The target is an HTH domain-containing protein from Eubacteriales.

Target sequence: MTICRWFWMWQTADELLAGVEHTETKAEQAEKLILDLLADGKQMLSADIDKAAAQRGISARTVRTAKQSLGNKLISERSGTQWLLSLKTE

Starting binder, a nanobody numbered sequentially along its chain: QVQLVESGGGLVQPGGRLRLSCAASGFDFDDYDMQWYRQSPGTERELVAAIGLDLDPTDYGDSVKGRFTISRDNAKTTVYLEMNSLKPEDTATYYCSAVTAGEDYWGRGTQVTVSS

Co-folded model of the target and the binder:
Amino acid sequence: MTICRWFWMWQTADELLAGVEHTETKAEQAEKLILDLLADGKQMLSADIDKAAAQRGISARTVRTAKQSLGNKLISERSGTQWLLSLKTE
Amino acid sequence: QVQLVESGGGLVQPGGRLRLSCAASGFDFDDYDMQWYRQSPGTERELVAAIGLDLDPTDYGDSVKGRFTISRDNAKTTVYLEMNSLKPEDTATYYCSAVTAGEDYWGRGTQVTVSS
């Protein structure tokens, strides 16, 4: 059989014909959300970020993956028994 | 069934070192912030060290900063407290704690005694 299969990591054949556009994953949506929420030097409770993501249909596990992907762009500081998240200043 | 089992305590001379371990079971360790508290007779419990979930951030009580180090190993479901340059005032029962929103779990404690 000589027919090449399109990789499912890429969208359908229709999407490939439409050029380089690709559908955002939930993890990419979570990264954008975190960056938007923490814009302009804001701090938020890590739990409040999870809540905002859940309102958009993004699971807590996906948000954790996004935080790890953002990595050293994030700062986490303790407040009482909870942790506050912010963007690193550069 | 949730268990937090501390170990590694004992008697040590001033300036000595100890490494405490807290083995956790019965819950999803990756979803909990971990902490060490201590208490001496006649005093209230005080925070020694905390380690969070997101990027493993750490926080320490002022009296132990620079001497104690908290770490966690999620694969072994264990949190550690490395204690260096121990002083008599570090003598206490040390408790491991696991915290999430609305719930906290505590171990039974391990005794650390620093005396000549």

All structures and binding changes here are computed predictions, not laboratory measurements.

## Mutant 1

Problem: What do Asp33Asn in CDR1 and Asp104Glu in CDR3 do to the starting binder?

Solution: The pair is predicted to be helpful, and this mutant becomes the incumbent, the design on which further mutations are made. Asn33 still rests against target Trp83 and adds a hydrogen bond to the target backbone at Thr81. Target Arg78 trades its contacts with binder Gln35, Leu47 and Ala50 for a salt bridge to Asp59. Position 104 has no lasting contact before or after, so Asn33 is the likelier contributor, though neither mutation is tested alone.

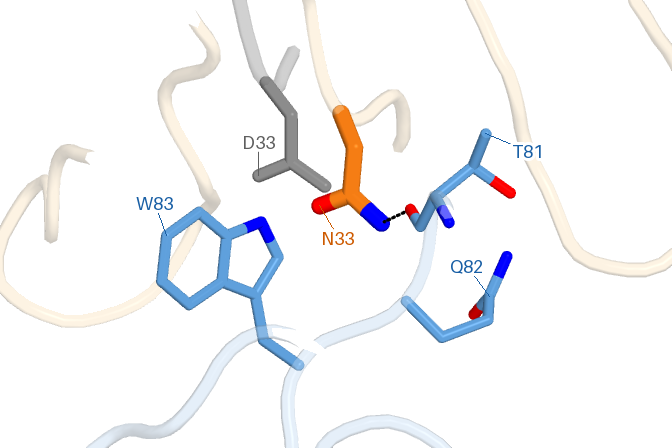
Asp33Asn beside target Thr81, Gln82 and Trp83, with the old side chain gray, the new one orange and target residues blue. Each close-up shows one of several predicted models, with close polar atoms joined by dashes; the text follows the consensus of the predictions, so the two can differ.

## Mutant 2

Problem: How does the incumbent respond to Asp54Trp and Pro57Met, both in CDR2?

Solution: This is a poorer predicted binder and is set aside. Asp54 had a salt bridge to target Lys67 and a hydrogen bond to Ser46. Tryptophan instead lies against target Lys67, Gln68, Leu74 and Leu85, while Met57 keeps proline's partners. Added surface may not repay the lost polar bonds, but either mutation could be responsible.

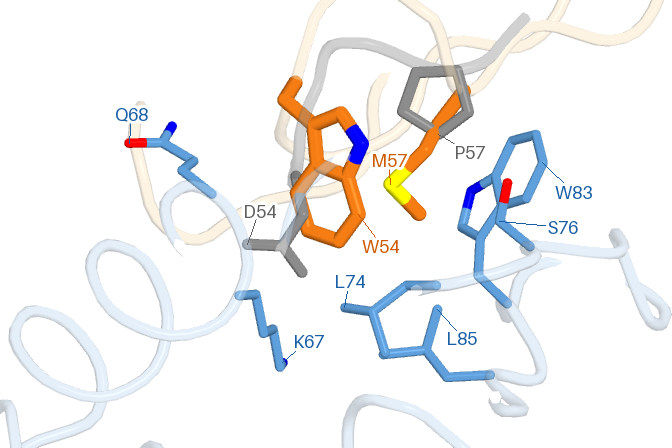
Asp54Trp and Pro57Met near target Lys67, Gln68, Leu74, Ser76, Trp83 and Leu85, with the old binder laid onto the new pose.

## Mutant 3

Problem: What follows from Pro57Gly alone?

Solution: It is predicted to destabilize the complex, so proline stays. The proline ring sat against target Ser76 and Trp83, whereas glycine only grazes Trp83. Binder Asp54 also loses its bonds to target Ser46 and Lys67. With no side chain and a freer backbone, glycine may unsettle the loop.

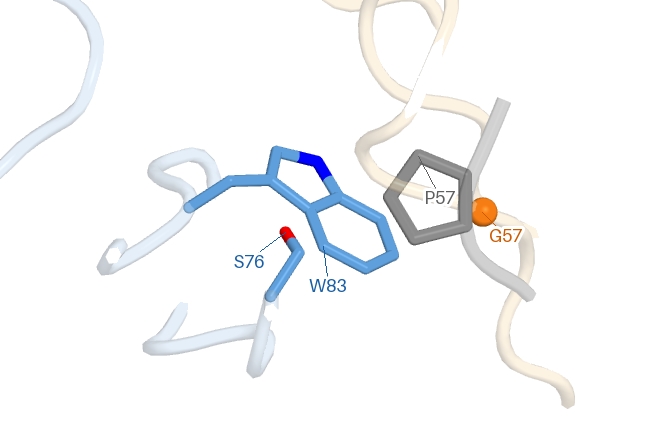
Pro57Gly beside target Ser76 and Trp83.

## Mutant 4

Problem: How do Gly52Glu and Pro57Ala fare together in CDR2?

Solution: They are predicted to boost binding greatly, and both are kept. Where Gly52 hardly reached target Trp83, Glu52 lies against the ring and hydrogen-bonds to target Ser76. Ala57 touches both more lightly than proline did. Binder Tyr37 and Leu47 engage target Arg78, and a backbone hydrogen bond joins binder Asp30 to target Arg64, although Asn33 loses its own hydrogen bond. The smaller alanine may make room for glutamate, so the credit belongs to the pair.

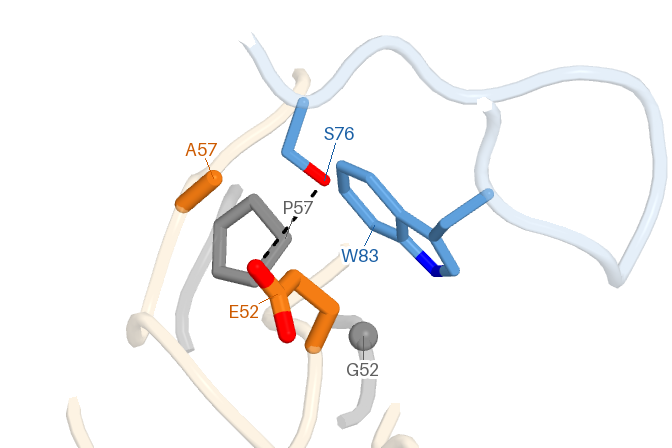
Gly52Glu and Pro57Ala beside target Ser76 and Trp83.

## Mutant 5

Problem: What is the effect of Asp54Thr in CDR2?

Solution: It is predicted to diminish binding and is dropped. In this incumbent, Asp54 forms salt bridges with Arg64 and Lys67 on a target helix and hydrogen-bonds to target Ser46. Threonine stays against the helix but loses those bonds. Since the two side chains are similar in size, the missing negative charge is the probable cause.

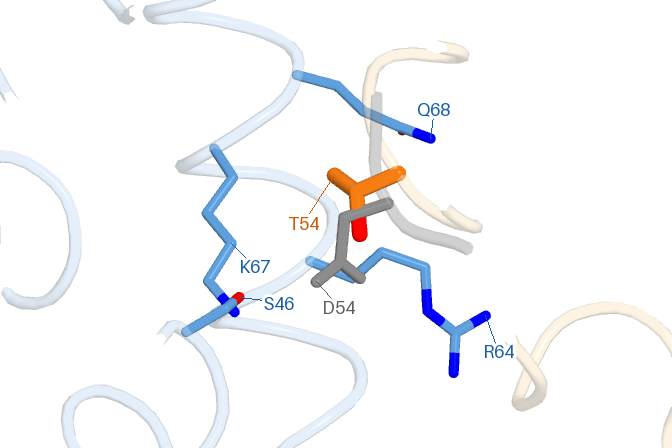
Asp54Thr among target Ser46, Arg64, Lys67 and Gln68.

## Mutant 6

Problem: What does Val99Phe do in CDR3?

Solution: It is predicted to be harmless but no help, so valine remains. Both side chains lean on target Thr81, and the larger ring finds no new partner. Binder Asn33 regains its hydrogen bond to the target as Tyr37 loses its own.

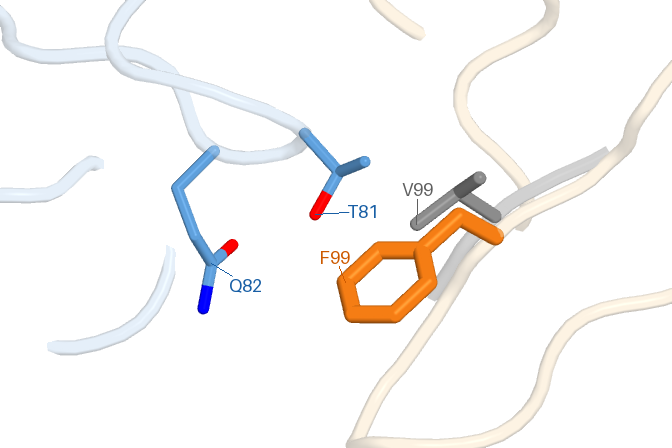
Val99Phe beside target Thr81 and Gln82.

## Mutant 7

Problem: How does Glu52Asp in CDR2 combine with Val99Gly in CDR3?

Solution: Predicted binding is about the same, and the incumbent stands. The shorter Asp52 still reaches target Ser76 and Trp83. Gly99 largely lets go of target Thr81, which binder Asn33 and Glu104 now contact. Taken with the phenylalanine result, this suggests that size matters little at position 99.

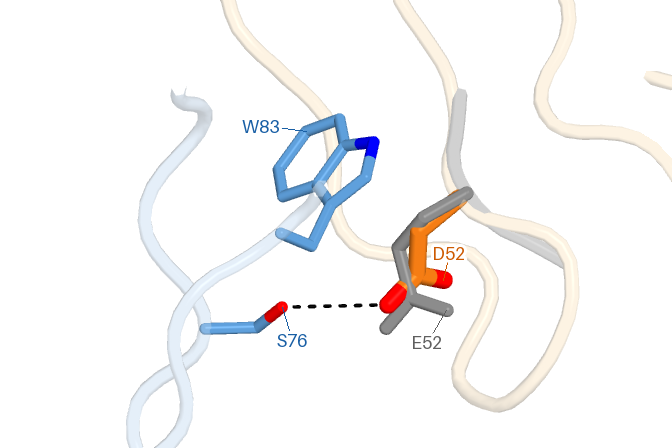
Glu52Asp beside target Ser76 and Trp83.

## Mutant 8

Problem: What happens with Leu55Asp in CDR2?

Solution: The mutant is far less likely to bind, by the model, and is discarded. Leucine nestled against target Lys67, Gln68 and Leu74. Aspartate instead forms a salt bridge with target Arg64, the pose shifts, and binder Asp30 and Asp31 lose their bonds to that arginine. The patch around target Leu74 appears to need a nonpolar partner, for which a new charge pair is no substitute.

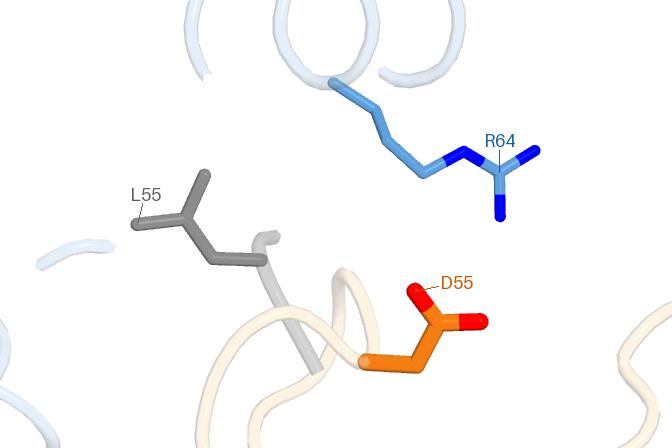
Leu55Asp and target Arg64, with the old binder laid onto the new pose.

## Mutant 9

Problem: How does Ala50Ile in CDR2 affect the complex?

Solution: It is predicted to be strongly destabilizing, so alanine stays. Isoleucine keeps alanine's contact with target Trp83 and also reaches Arg78. However, binder Tyr37 and Leu47 lose hold of that arginine, and Glu52 loses its hydrogen bond to target Ser76. The branched side chain plausibly crowds a spot where the binder sits close to the target's strands.

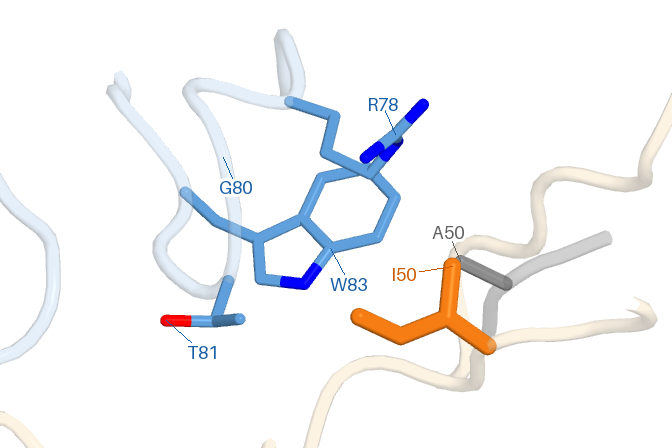
Ala50Ile among target Arg78, Gly80, Thr81 and Trp83.

## Mutant 10

Problem: What comes of Asp59Ser in CDR2?

Solution: The mutation is predicted to be neutral and is not adopted. In this incumbent, Asp59 touches target Arg78 without a salt bridge. Serine preserves that contact and also meets target Trp83, so the charge seems dispensable here.

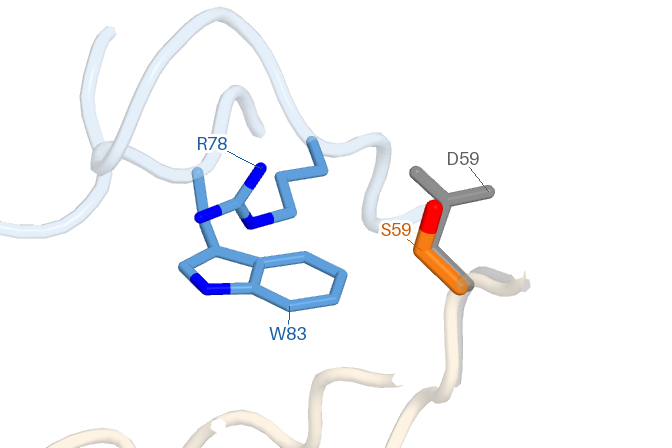
Asp59Ser beside target Arg78 and Trp83.

## Mutant 11

Problem: What about Asp59Glu at the same position?

Solution: Modelled binding hardly changes, and aspartate remains. Glutamate rests on target Arg78 as aspartate did, and its extra length yields no salt bridge. The position appears to accept polar side chains of several sizes.

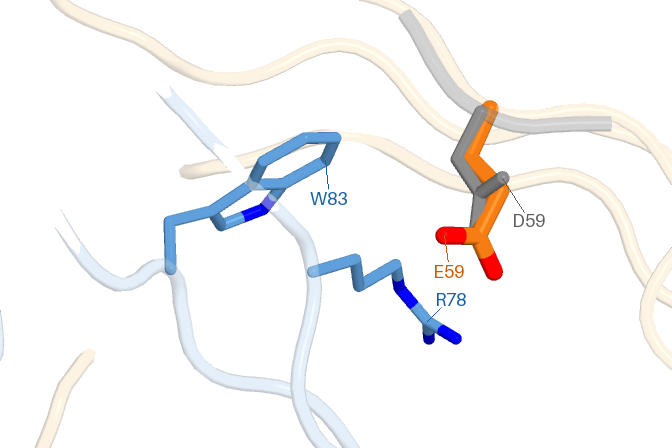
Asp59Glu beside target Arg78 and Trp83.

## Mutant 12

Problem: What does Asp31Glu do in CDR1?

Solution: It is predicted to be harmless, with no gain to carry forward. Glu31 gives up aspartate's salt bridge and only brushes target Arg64, but binder Asp30 now pairs with that arginine. The neighboring acid may be compensating.

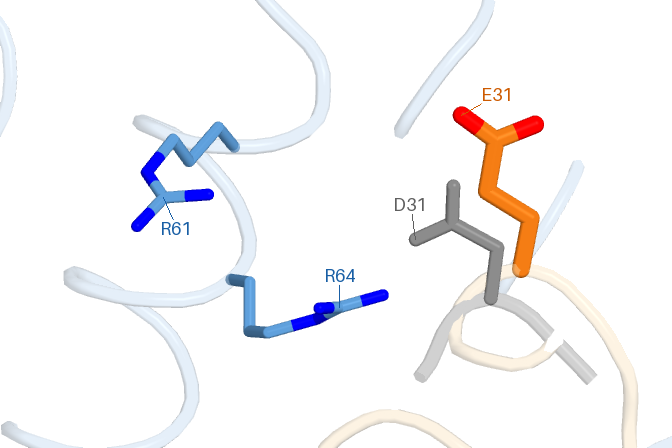
Asp31Glu near target Arg61 and Arg64.

## Mutant 13

Problem: How does Asp54Tyr in CDR2 compare with the incumbent?

Solution: It is a much poorer predicted binder and is rejected. Tyrosine lies against target Arg64 and Lys67 but cannot form aspartate's salt bridges, and the hydrogen bonds to target Ser46 and Gln68 disappear. Binder Leu55 also slips off target Lys67 and Gln68. Lost charge, perhaps compounded by an awkward fit of the ring, is a reasonable explanation.

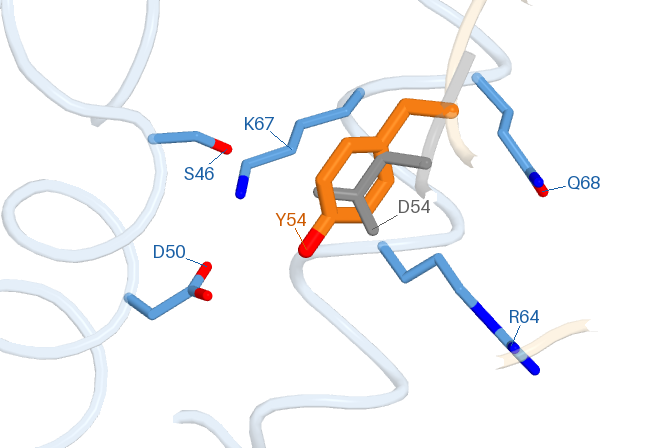
Asp54Tyr among target Ser46, Asp50, Arg64, Lys67 and Gln68.

## Mutant 14

Problem: What is the effect of Leu53Lys in CDR2?

Solution: It is predicted to stabilize the complex, giving a new incumbent. Leucine scarcely met target Arg64, whereas lysine forms a salt bridge with Asp50 on a target helix. That pairing may outweigh both the nearby positive charges of target Arg64 and Lys67 and the loss of hydrogen bonds from binder Tyr37 and Glu52. Binder Asn33 also regains its bond to target Thr81, and Ala57 settles against target Trp83.

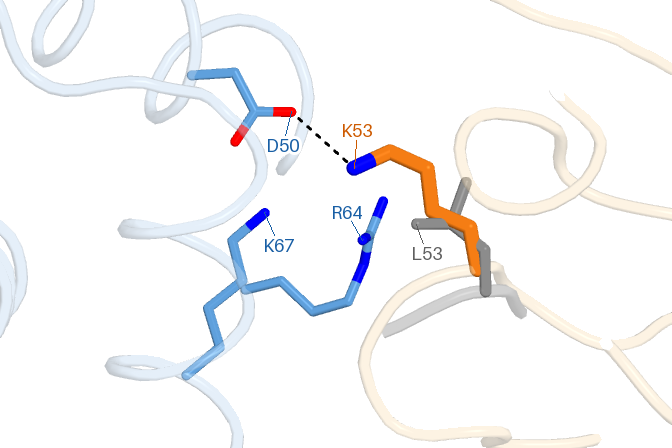
Leu53Lys among target Asp50, Arg64 and Lys67.

## Mutant 15

Problem: How do Asp54Gly and Asp59Glu fare together in CDR2?

Solution: They are predicted to be very harmful, and neither is kept. Gly54 retains only a backbone hydrogen bond with target Gln68, giving up the salt bridges to Arg64 and Lys67. Glu59 touches target Arg78 but lacks the salt bridge that Asp59 makes in this incumbent. Asp59Glu was neutral on the previous incumbent, which points toward glycine without isolating it.

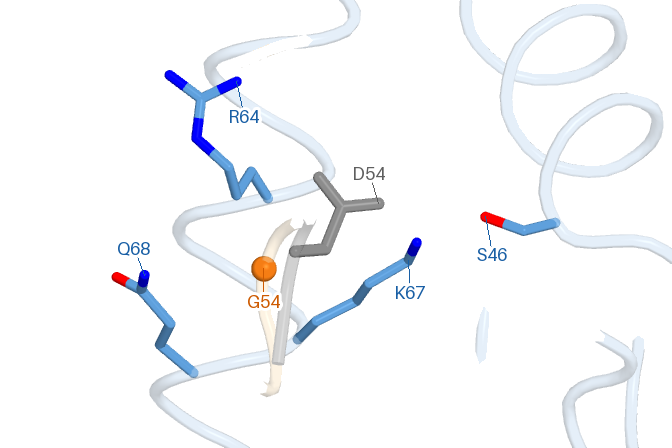
Asp54Gly among target Ser46, Arg64, Lys67 and Gln68.

## Mutant 16

Problem: What do Thr100Asp and Ala101Gly do in CDR3?

Solution: Predicted binding stays level, so the incumbent holds. Thr100 only skimmed target Gln82, and aspartate finds no stable partner. Ala101 lightly touched target Ala47 and Gln82, and glycine brushes only the latter. This stretch seems too peripheral to matter much.

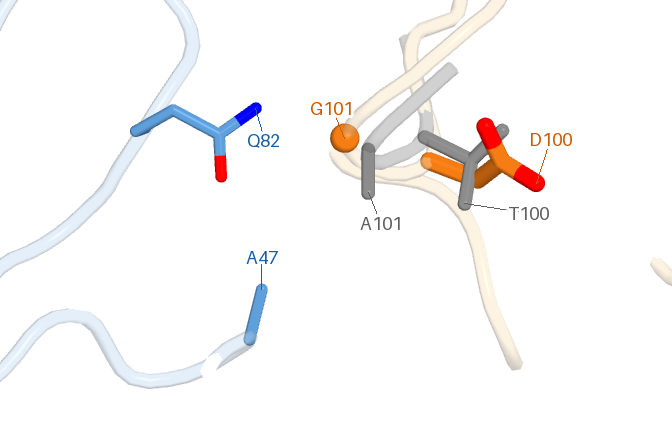
Thr100Asp and Ala101Gly near target Ala47 and Gln82.

## Mutant 17

Problem: What results from pairing Glu52Asp with Lys53Ala in CDR2?

Solution: The mutant is about as likely to bind, by the model, and is not adopted. Ala53 loses the salt bridge to target Asp50 but also removes a positive charge from beside target Arg64 and Lys67. Asp52 stays on target Trp83 and adds a hydrogen bond to Ser76, while binder Asp54 regains its bond to target Ser46. These changes may cancel, and lysine's bridge appears dispensable in this combination.

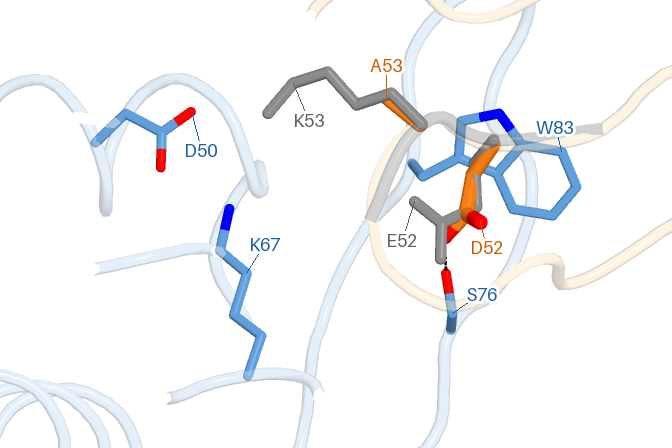
Glu52Asp and Lys53Ala near target Asp50, Lys67, Ser76 and Trp83.

## Mutant 18

Problem: How does Asn33Phe in CDR1 combine with Leu55Met in CDR2?

Solution: The pair is predicted to be neutral, leaving the incumbent in place. Phe33 keeps the contact with target Trp83 but loses the hydrogen bond to Thr81. Met55 still covers target Lys67 and Leu74, exchanging Gln68 for Ser76 and Leu85, which fits a preference for nonpolar side chains there. Target Arg78 loses its salt bridge to binder Asp59 but gains hydrogen bonds with Gln35 and Tyr37.

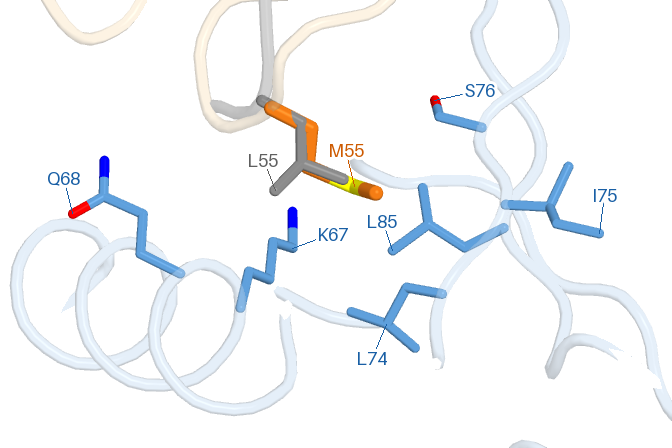
Leu55Met among target Lys67, Gln68, Leu74, Ile75, Ser76 and Leu85.

## The final design

The best design carries Asp33Asn, Gly52Glu, Leu53Lys, Pro57Ala and Asp104Glu. It is a far better predicted binder than the start, and its interface is modelled with confidence.

Final sequence: QVQLVESGGGLVQPGGRLRLSCAASGFDFDDYNMQWYRQSPGTERELVAAIEKDLDATDYGDSVKGRFTISRDNAKTTVYLEMNSLKPEDTATYYCSAVTAGEEYWGRGTQVTVSS

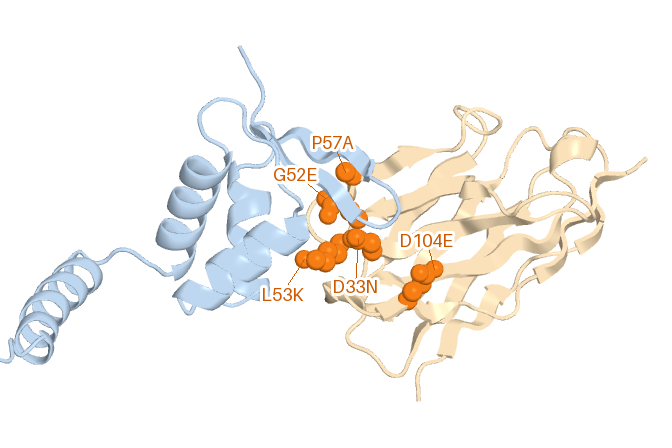
The whole final complex, with the target pale blue, the binder pale orange and side chains that differ from the start as orange spheres.

## What this target wants

The predictions favor an interface carried mainly by CDR2. Facing the target's helices, they favor aspartate at binder position 54, paired with target Arg64 and Lys67, and a nonpolar side chain such as leucine or methionine at 55, covering target Leu74. Lysine at 53 reaches target Asp50 and is preferred to leucine, although alanine does about as well when accompanied by Asp52.

Facing Ser76 and Trp83 on the target's strands, they favor an acidic side chain at binder position 52 together with alanine at 57, and a small residue at 50. Binder Asp31, Asn33 and Asp59 supply supporting contacts with target Arg64, Thr81 and Arg78 respectively, but tolerate the substitutions tried, as do CDR3 positions 99 to 101.

The predictions argue against removing the charge at binder position 54, placing an acid at 55, adding branched bulk at 50 or putting glycine at 57.